Mutations in a minibinder against mitochondrial adrenodoxin-like protein 1

An aspartate on a short helix, surrounded by binder arginines in the starting model, was the most distinctive residue of the site on mitochondrial adrenodoxin-like protein 1. It belonged to a strongly acidic stretch of helices and loops, which faced a 65-residue minibinder.

Target sequence: MARAALQRGKVHFITSEGEKIDVKATEGDTMLDLAQRYDIDLECACEGSLACSTCHVICEPDYYDKMEEPSDEENDMLDLAFGLTETSRLGCQIEMSEELDGLTVRIPSATRNLRVDGSKPTHH

Starting binder sequence: PSELDRVLYRLAYEPEESWNSPRAMRMIYRARRLLARNGGRFDLSDPHVVRFAENAIRYLRRLAQ

The two are predicted to dock like this:
Amino acid sequence: MARAALQRGKVHFITSEGEKIDVKATEGDTMLDLAQRYDIDLECACEGSLACSTCHVICEPDYYDKMEEPSDEENDMLDLAFGLTETSRLGCQIEMSEELDGLTVRIPSATRNLRVDGSKPTHH
Amino acid sequence: PSELDRVLYRLAYEPEESWNSPRAMRMIYRARRLLARNGGRFDLSDPHVVRFAENAIRYLRRLAQ
């Protein structure tokens, strides 16, 4: 019954534009899964294979401290992300659980605020 | 005091300038938050605290090599 008790938890996304989007999550959903399901603009160029840092999200500290420790592979890839904070994670690696009910993740605005190739930022 | 306890106190009290990687800074701030939440002690009955400490030990040993 404990597993059934977390059939639908809550996650809050704050988009790069500052919009708060509230979604429902099932245990085991990654933040990437949720973003794709709810059409939230979170990039993940490597589709969760830990070969990129584009799914960088920023977590609330109290919830960050309840998460599983990031693997060495995640930490190595995450350290290449732009705009790192002390509570940064890769969204494809954060799996929803009962302890994380109410988690807020923020999508950094680096793609809106930085022009790494000289092109204009997209609005998407 | 255990090795787990010692590494957590080391992280919580080390000056930020002593660490030169983003991963180390994430670990330092996590250790400081854990300490503050539990009245100046680490709760080693919490498996999240134990796993964090174990990860910190492995990381620091790799850096020392």
């Amino acid at each position: 019954m404990a597993r059934a008790a977390l059939q639908r938890g809550k996650v809050h996304f704050i988009t790069s534009e500052g919009e708060k989007i509230d979604v429902k999550a099932t245990e085991g959903d990654t933040m990437l899964d949720l973003a794709q399901r709810y059409d939230i603009d979170l990039e993940c160029a490597c589709e969760g294979s830990l070969a990129c840092s584009t799914c960088h999200v920023i977590c609330e500290p109290d919830y960050y401290d309840k998460m599983e420790e990031p693997s060495d592979e995640e930490n190595d890839m995450l350290d290449l992300a732009f705009g790192l904070t002390e509570t940064s994670r890769l969204g494809c690696q954060i799996e929803m659980s009962e302890e994380l009910d109410g988690l807020t993740v923020r999508i950094p605005s680096a793609t809106r605020n930085l022009r790494v190739d000289g092109s204009k930022p997209t609005h998407h | 005091p255990s090795e787990l306890d010692r590494v957590l106190y080391r992280l919580a009290y080390e000056p930020e300038e002593s660490w030169n990687s983003p991963r180390a800074m994430r670990m330092i701030y996590r250790a400081r938050r854990l300490l503050a939440r539990n009245g100046g002690r680490f709760d080693l009955s919490d498996p999240h605290v134990v796993r964090f400490a174990e990860n910190a030990i492995r990381y620091l040993r790799r850096l020392a090599q």

All structures and outcomes described here were computed predictions, and none was measured in a laboratory.

That aspartate, target Asp65, initially formed salt bridges with Arg30, Arg33 and Arg37 on the binder's second helix. On the same helix, Arg23 and Arg26 paired with target Asp72 and Asp79, respectively, while the binder's third helix ran past target Lys66, Glu68, Glu69 and Asp72. A script chose the binder mutations, and each trial was built on and compared with the baseline, the best design up to that point.

Trial 1 introduced Trp19Tyr/Leu35Arg/Asn55Ser, and the variant was predicted to bind more tightly. Neither loop position 19 nor second-helix position 35 held a steady target contact before or after. On the third helix, the smaller Ser55 rested against target Glu69, as asparagine had. The contacts did not explain the gain or single out a mutation, and all three entered the baseline.

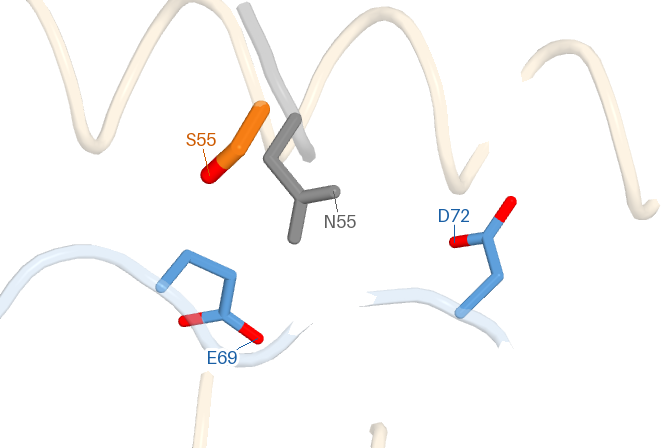
Asn55Ser is shown near target Glu69 and Asp72, with the old side chain in gray, the new one in orange and target residues in blue. Here and below, any dashes link polar atoms that lie close in one sampled model; the text counts only contacts that most of the models share.

In trial 2, Arg33Lys was predicted to bind far more weakly. Lysine kept the salt bridge to target Asp65 but lost arginine's packing against that residue and target Pro61. Nearby, binder Arg30 lost its packing and shifted a backbone hydrogen bond from target Asp65 to Tyr64. Charge alone seemed insufficient at position 33, where arginine's longer reach and flat guanidinium group may have mattered.

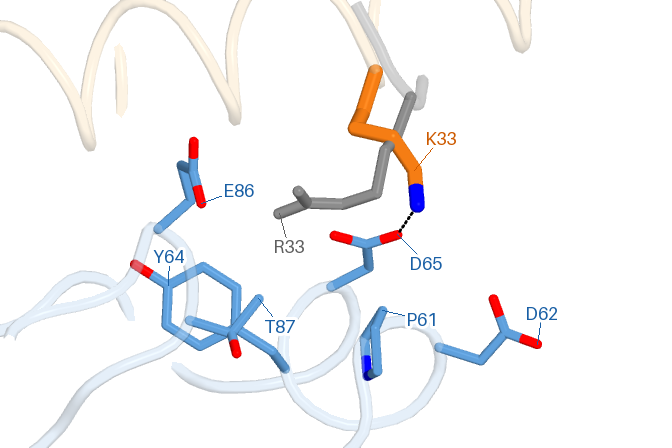
Arg33Lys is shown with target Pro61, Tyr64 and Asp65.

Phe52His, in trial 3, gave tighter predicted binding. On the third helix, phenylalanine had only grazed target Glu69, whereas histidine lay against it and formed a hydrogen bond. Binder Ser55 also gained a hydrogen bond to that glutamate, although binder His48 lost one to the backbone of target Lys66. Polar partners plausibly suited the carboxylate, and His52 was carried forward.

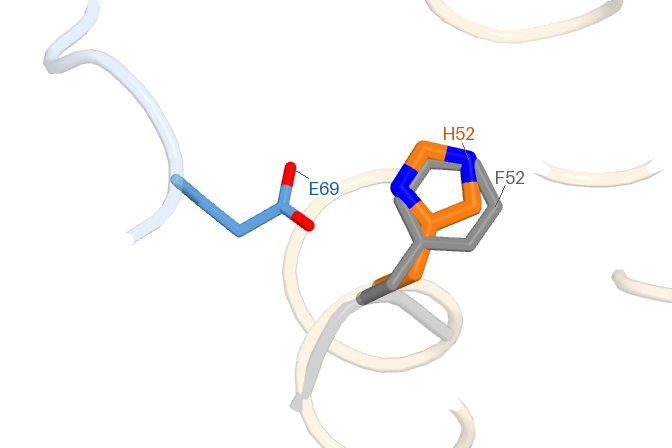
Phe52His is shown beside target Glu69.

Trial 4 tested Arg51Tyr, which was predicted to bind much more weakly. This third-helix arginine had paired with target Glu68 in the starting design, but in the baseline it merely brushed target Lys66 and Glu69. Tyrosine settled against Glu68, and binder Arg23 lost its packing on target Asp72. These small changes hardly accounted for the drop, though removing a positive charge near an acidic loop may have contributed.

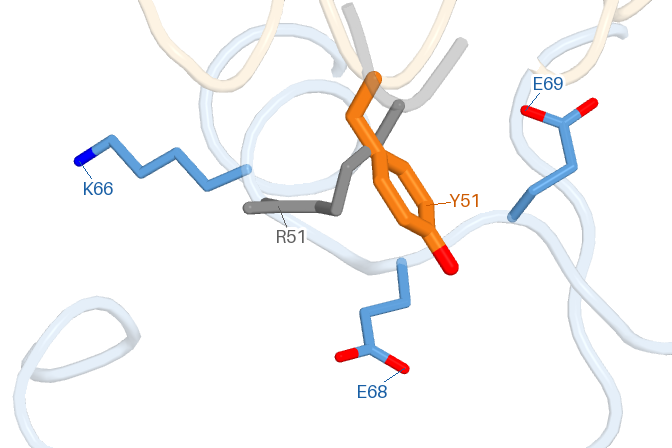
Arg51Tyr is shown with target Lys66, Glu68 and Glu69.

With Arg30Trp in trial 5, predicted binding was far weaker. Arginine had hydrogen-bonded to the backbone of target Asp65 and Met67 and formed a salt bridge with Glu69. Tryptophan still lay against target Tyr64 and Asp65 and gained a hydrogen bond to Tyr64, but gave up arginine's polar links. Binder Arg37 also lost its packing, and binder Arg62 its salt bridge to target Asp72, suggesting that the bulky ring disturbed the wider interface.

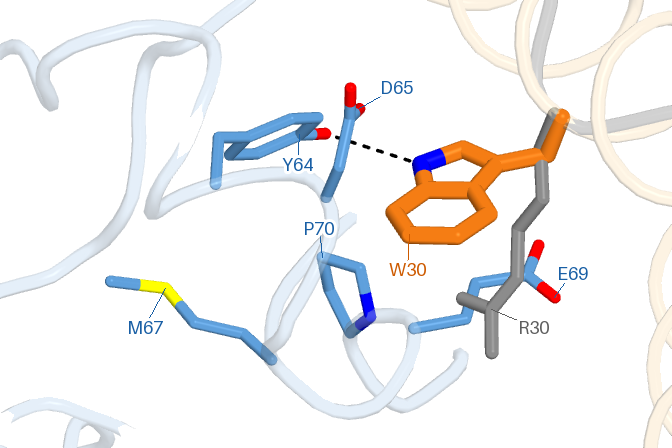
Arg30Trp is shown near target Tyr64, Asp65, Met67 and Glu69, with the old binder laid onto the new pose.

The Arg51Ile variant of trial 6 was predicted to bind more weakly. Isoleucine retained a glancing contact with target Glu69 but not with Lys66. Like tyrosine, it was uncharged, so both results were consistent with a longer-range attraction between binder Arg51 and the acidic surface.

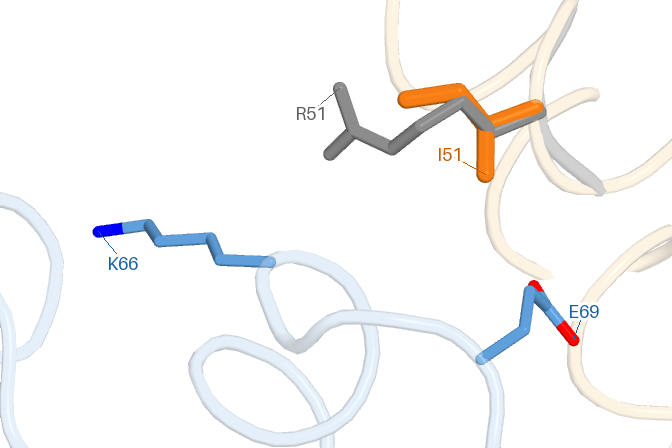
Arg51Ile is shown with target Lys66 and Glu69.

Trial 7 combined Arg23Gly/Arg26Glu/Tyr29Glu, and the design was predicted to bind far more weakly. In the baseline, these second-helix residues had engaged target Asp72, Asn75, Leu78, Asp79 and Glu86. The variant could not be placed reliably, leaving its contacts unknown. Charge repulsion, lost salt bridges and a helix loosened by glycine were all possible causes.

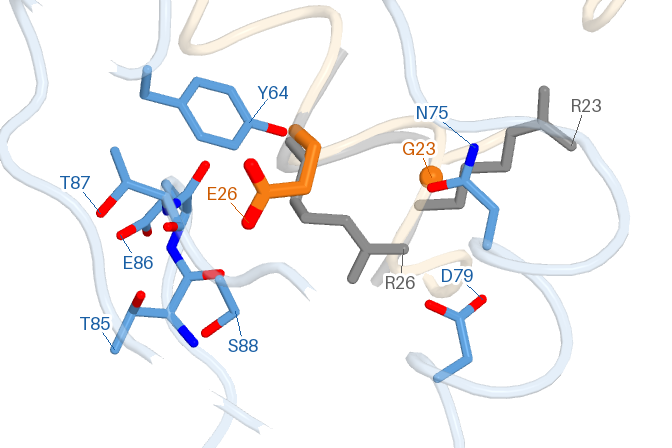
Arg26Glu and Arg23Gly are laid onto the baseline pose near target Asn75, Asp79 and Glu86.

His52Ser weakened predicted binding in trial 8. The short serine scarcely reached target Glu69, losing both the hydrogen bond and the packing that histidine had supplied, although binder Arg30 now leaned on that glutamate. A polar group at position 52 apparently needed a side chain large enough to deliver it.

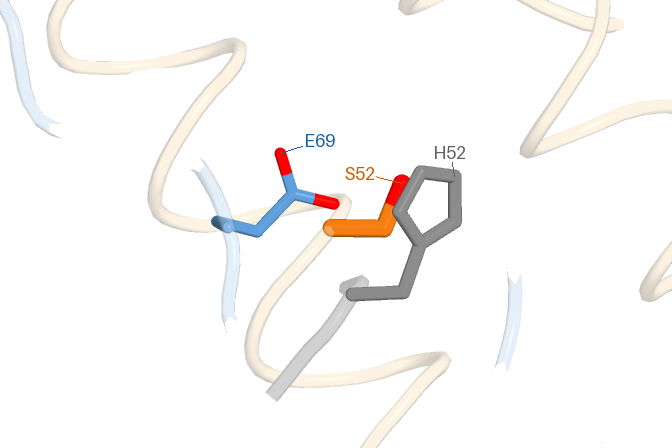
His52Ser is shown beside target Glu69.

In trial 9, Arg30Lys/His52Phe/Arg58Lys was predicted to bind about as tightly as the baseline, which was retained. Lys30 kept the salt bridge to target Glu69 without arginine's backbone hydrogen bonds, and binder positions 52 and 55 lost their hydrogen bonds to the same glutamate. On the third helix, Lys58 grazed target Asp72, where arginine had made no steady contact. The contacts did not explain why reversing trial 3 cost so little, though the accompanying mutations may have compensated.

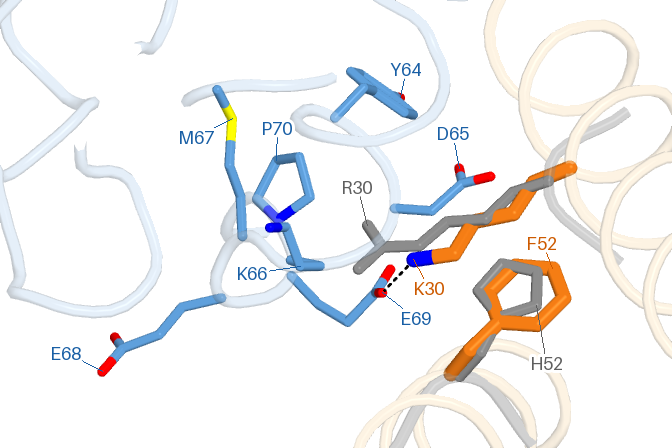
Arg30Lys and His52Phe are shown with target Asp65, Met67 and Glu69.

Arg23His/Arg33Ala/Arg62Glu, tested in trial 10, was predicted to bind much more weakly. Binder Arg23 had paired with target Asp72, Arg33 with target Asp65, and third-helix Arg62 with target Asp72 and Asp76. No dependable arrangement of the complex emerged. Removing these charges while adding a carboxylate near the aspartates probably undermined the electrostatic match.

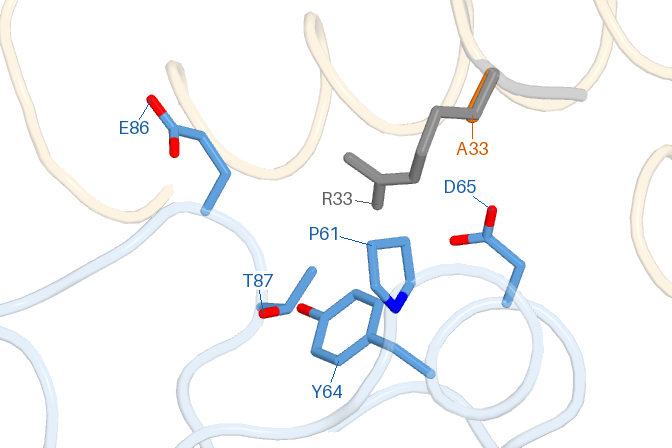
Arg33Ala is laid onto the baseline pose near target Pro61, Tyr64 and Asp65.

Trial 11, Glu14Gly, left predicted binding essentially unchanged and was not carried forward. Neither residue at this binder loop position made a steady target contact, and removing a negative charge away from the interface brought no evident benefit.

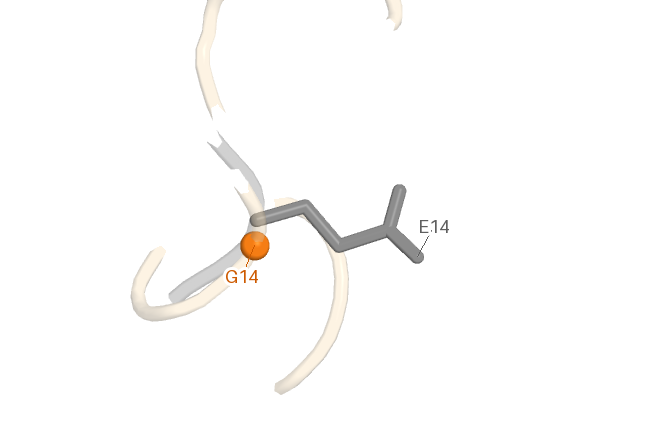
Glu14Gly is shown with no target residue close enough to be drawn.

For Tyr29Phe in trial 12, predicted binding was about the same, and the baseline kept tyrosine. Both rings lay against target Glu86, suggesting that the hydroxyl was dispensable. Binder Arg23 lost its packing on target Asp72 without apparent cost.

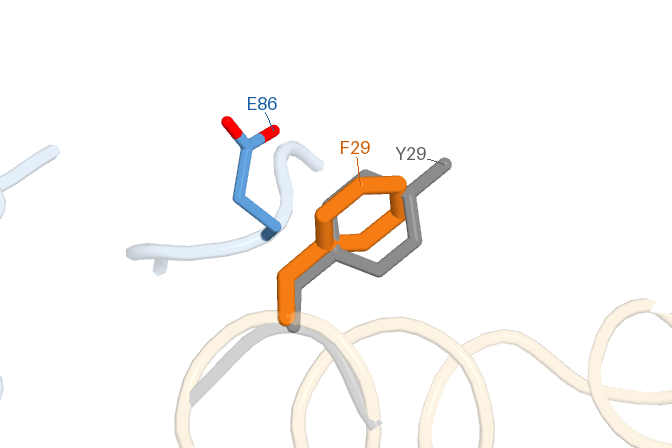
Tyr29Phe is shown beside target Glu86.

Trial 13 introduced Arg33Thr, which was predicted to bind far more weakly. Arginine had spanned target Pro61 and Asp65, and this mutation alone left the binder without a reliable placement. Short, uncharged threonine was unlikely to replace either the packing or the salt bridge. Together with the lysine result, this pointed to a specific preference for arginine.

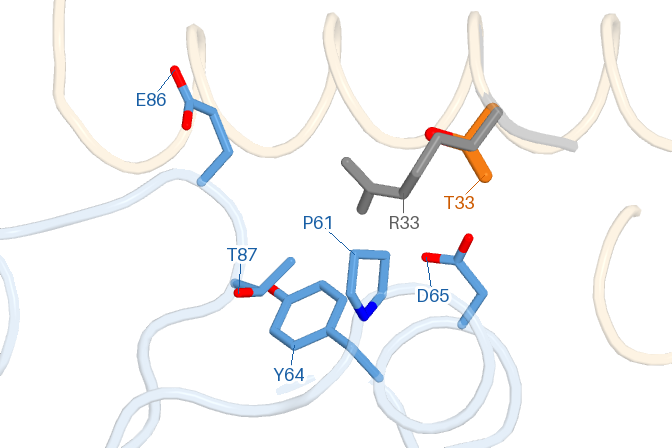
Arg33Thr is laid onto the baseline pose near target Pro61, Tyr64 and Asp65.

In trial 14, Tyr29Glu/Asp46Ser/His52Phe greatly weakened predicted binding. Glu29 still lay against target Glu86, and binder loop position 46 remained without a steady contact. Phe52 only skimmed target Glu69, while binder His48 exchanged its hydrogen bond to target Glu99 for one to the Asp65 backbone. Repulsion between the adjacent glutamates was a plausible cause, but its share could not be separated from that of the other mutations.

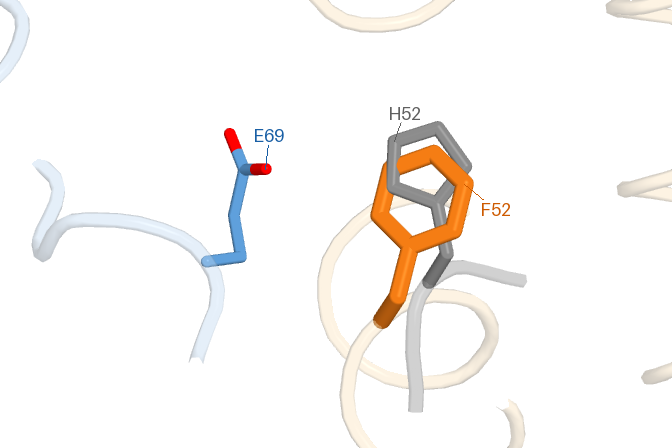
His52Phe is shown beside target Glu69.

The Arg30Lys/Arg33Pro/Arg37Phe variant of trial 15 was predicted to bind far more weakly. It replaced the arginines around target Asp65, including binder Arg37, which had also paired with target Asp62. Its position on the target was too uncertain to assign contacts. Losing Arg33 might have sufficed, and proline may also have distorted the second helix.

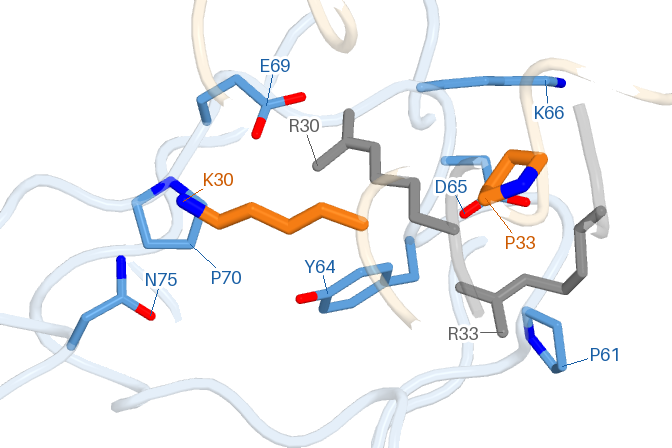
Arg30Lys and Arg33Pro are laid onto the baseline pose near target Pro61, Asp65 and Glu69.

Trial 16 brought together Tyr29Asn/Arg33Val/Arg37His, and predicted binding fell steeply. The mutations removed the ring beside target Glu86 and the arginines paired with target Asp62 and Asp65, and no trustworthy pose was obtained. The result agreed with the other replacements of binder Arg33, so it revealed little about positions 29 and 37 individually.

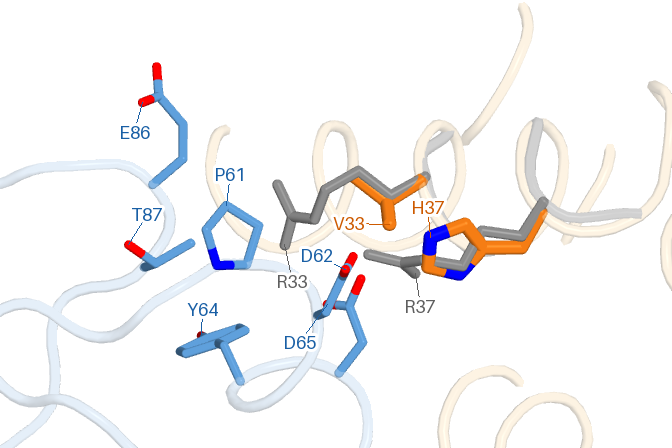
Arg37His and Arg33Val are laid onto the baseline pose near target Pro61, Asp62 and Asp65.

With Arg30Lys/His52Phe/Glu54His in trial 17, the design was predicted to bind comparably to the baseline and did not replace it. As in trial 9, Lys30 paired with target Glu69 and Phe52 rested against it, while the hydrogen bonds from binder positions 30, 52 and 55 disappeared. Third-helix position 54 made no steady contact before or after. Those hydrogen bonds thus seemed dispensable in this combination, although Arg30Lys was never tested alone.

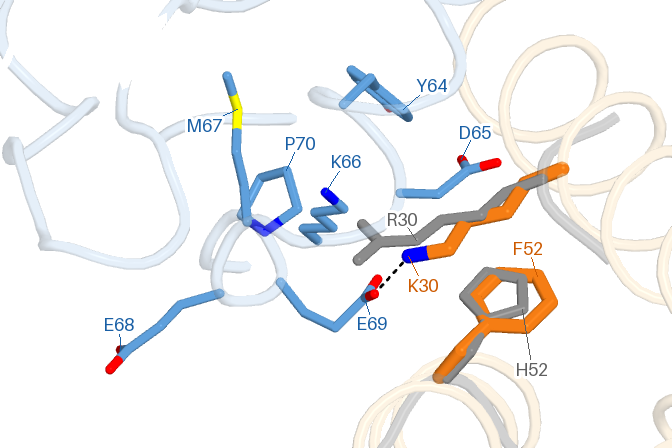
Arg30Lys and His52Phe are shown with target Tyr64, Asp65 and Glu69.

The best design overall was the baseline established in trial 3. It carried Trp19Tyr/Leu35Arg/Phe52His/Asn55Ser and was predicted, with a confidently modelled interface, to bind far more tightly than the starting design.

Final binder sequence: PSELDRVLYRLAYEPEESYNSPRAMRMIYRARRLRARNGGRFDLSDPHVVRHAESAIRYLRRLAQ

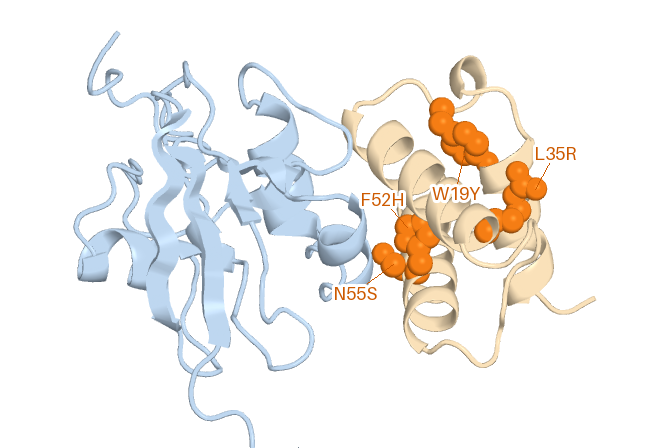
The whole final complex is shown with the target in pale blue, the binder in pale orange and the side chains that differ from the start as orange spheres.

The predictions favored a positively charged helical face against this acidic site. The clearest preference was for arginine at binder position 33, against target Pro61 and Asp65, where even lysine fell far short. Position 30 suited a long, positive side chain reaching target Glu69, with lysine tolerated in the combinations that kept Arg33, and position 51 favored arginine despite little direct contact. Binder Arg23, Arg26, Arg37 and Arg62 supplied further salt bridges, although they were only mutated in groups. Histidine at position 52 outperformed phenylalanine and serine in single comparisons and joined Ser55 in hydrogen bonding to target Glu69, while either tyrosine or phenylalanine served at position 29. The predictions argued against stripping positive charge from the interface or placing tryptophan at position 30 and, on the evidence of combined mutations only, against setting glutamates opposite the target's carboxylates.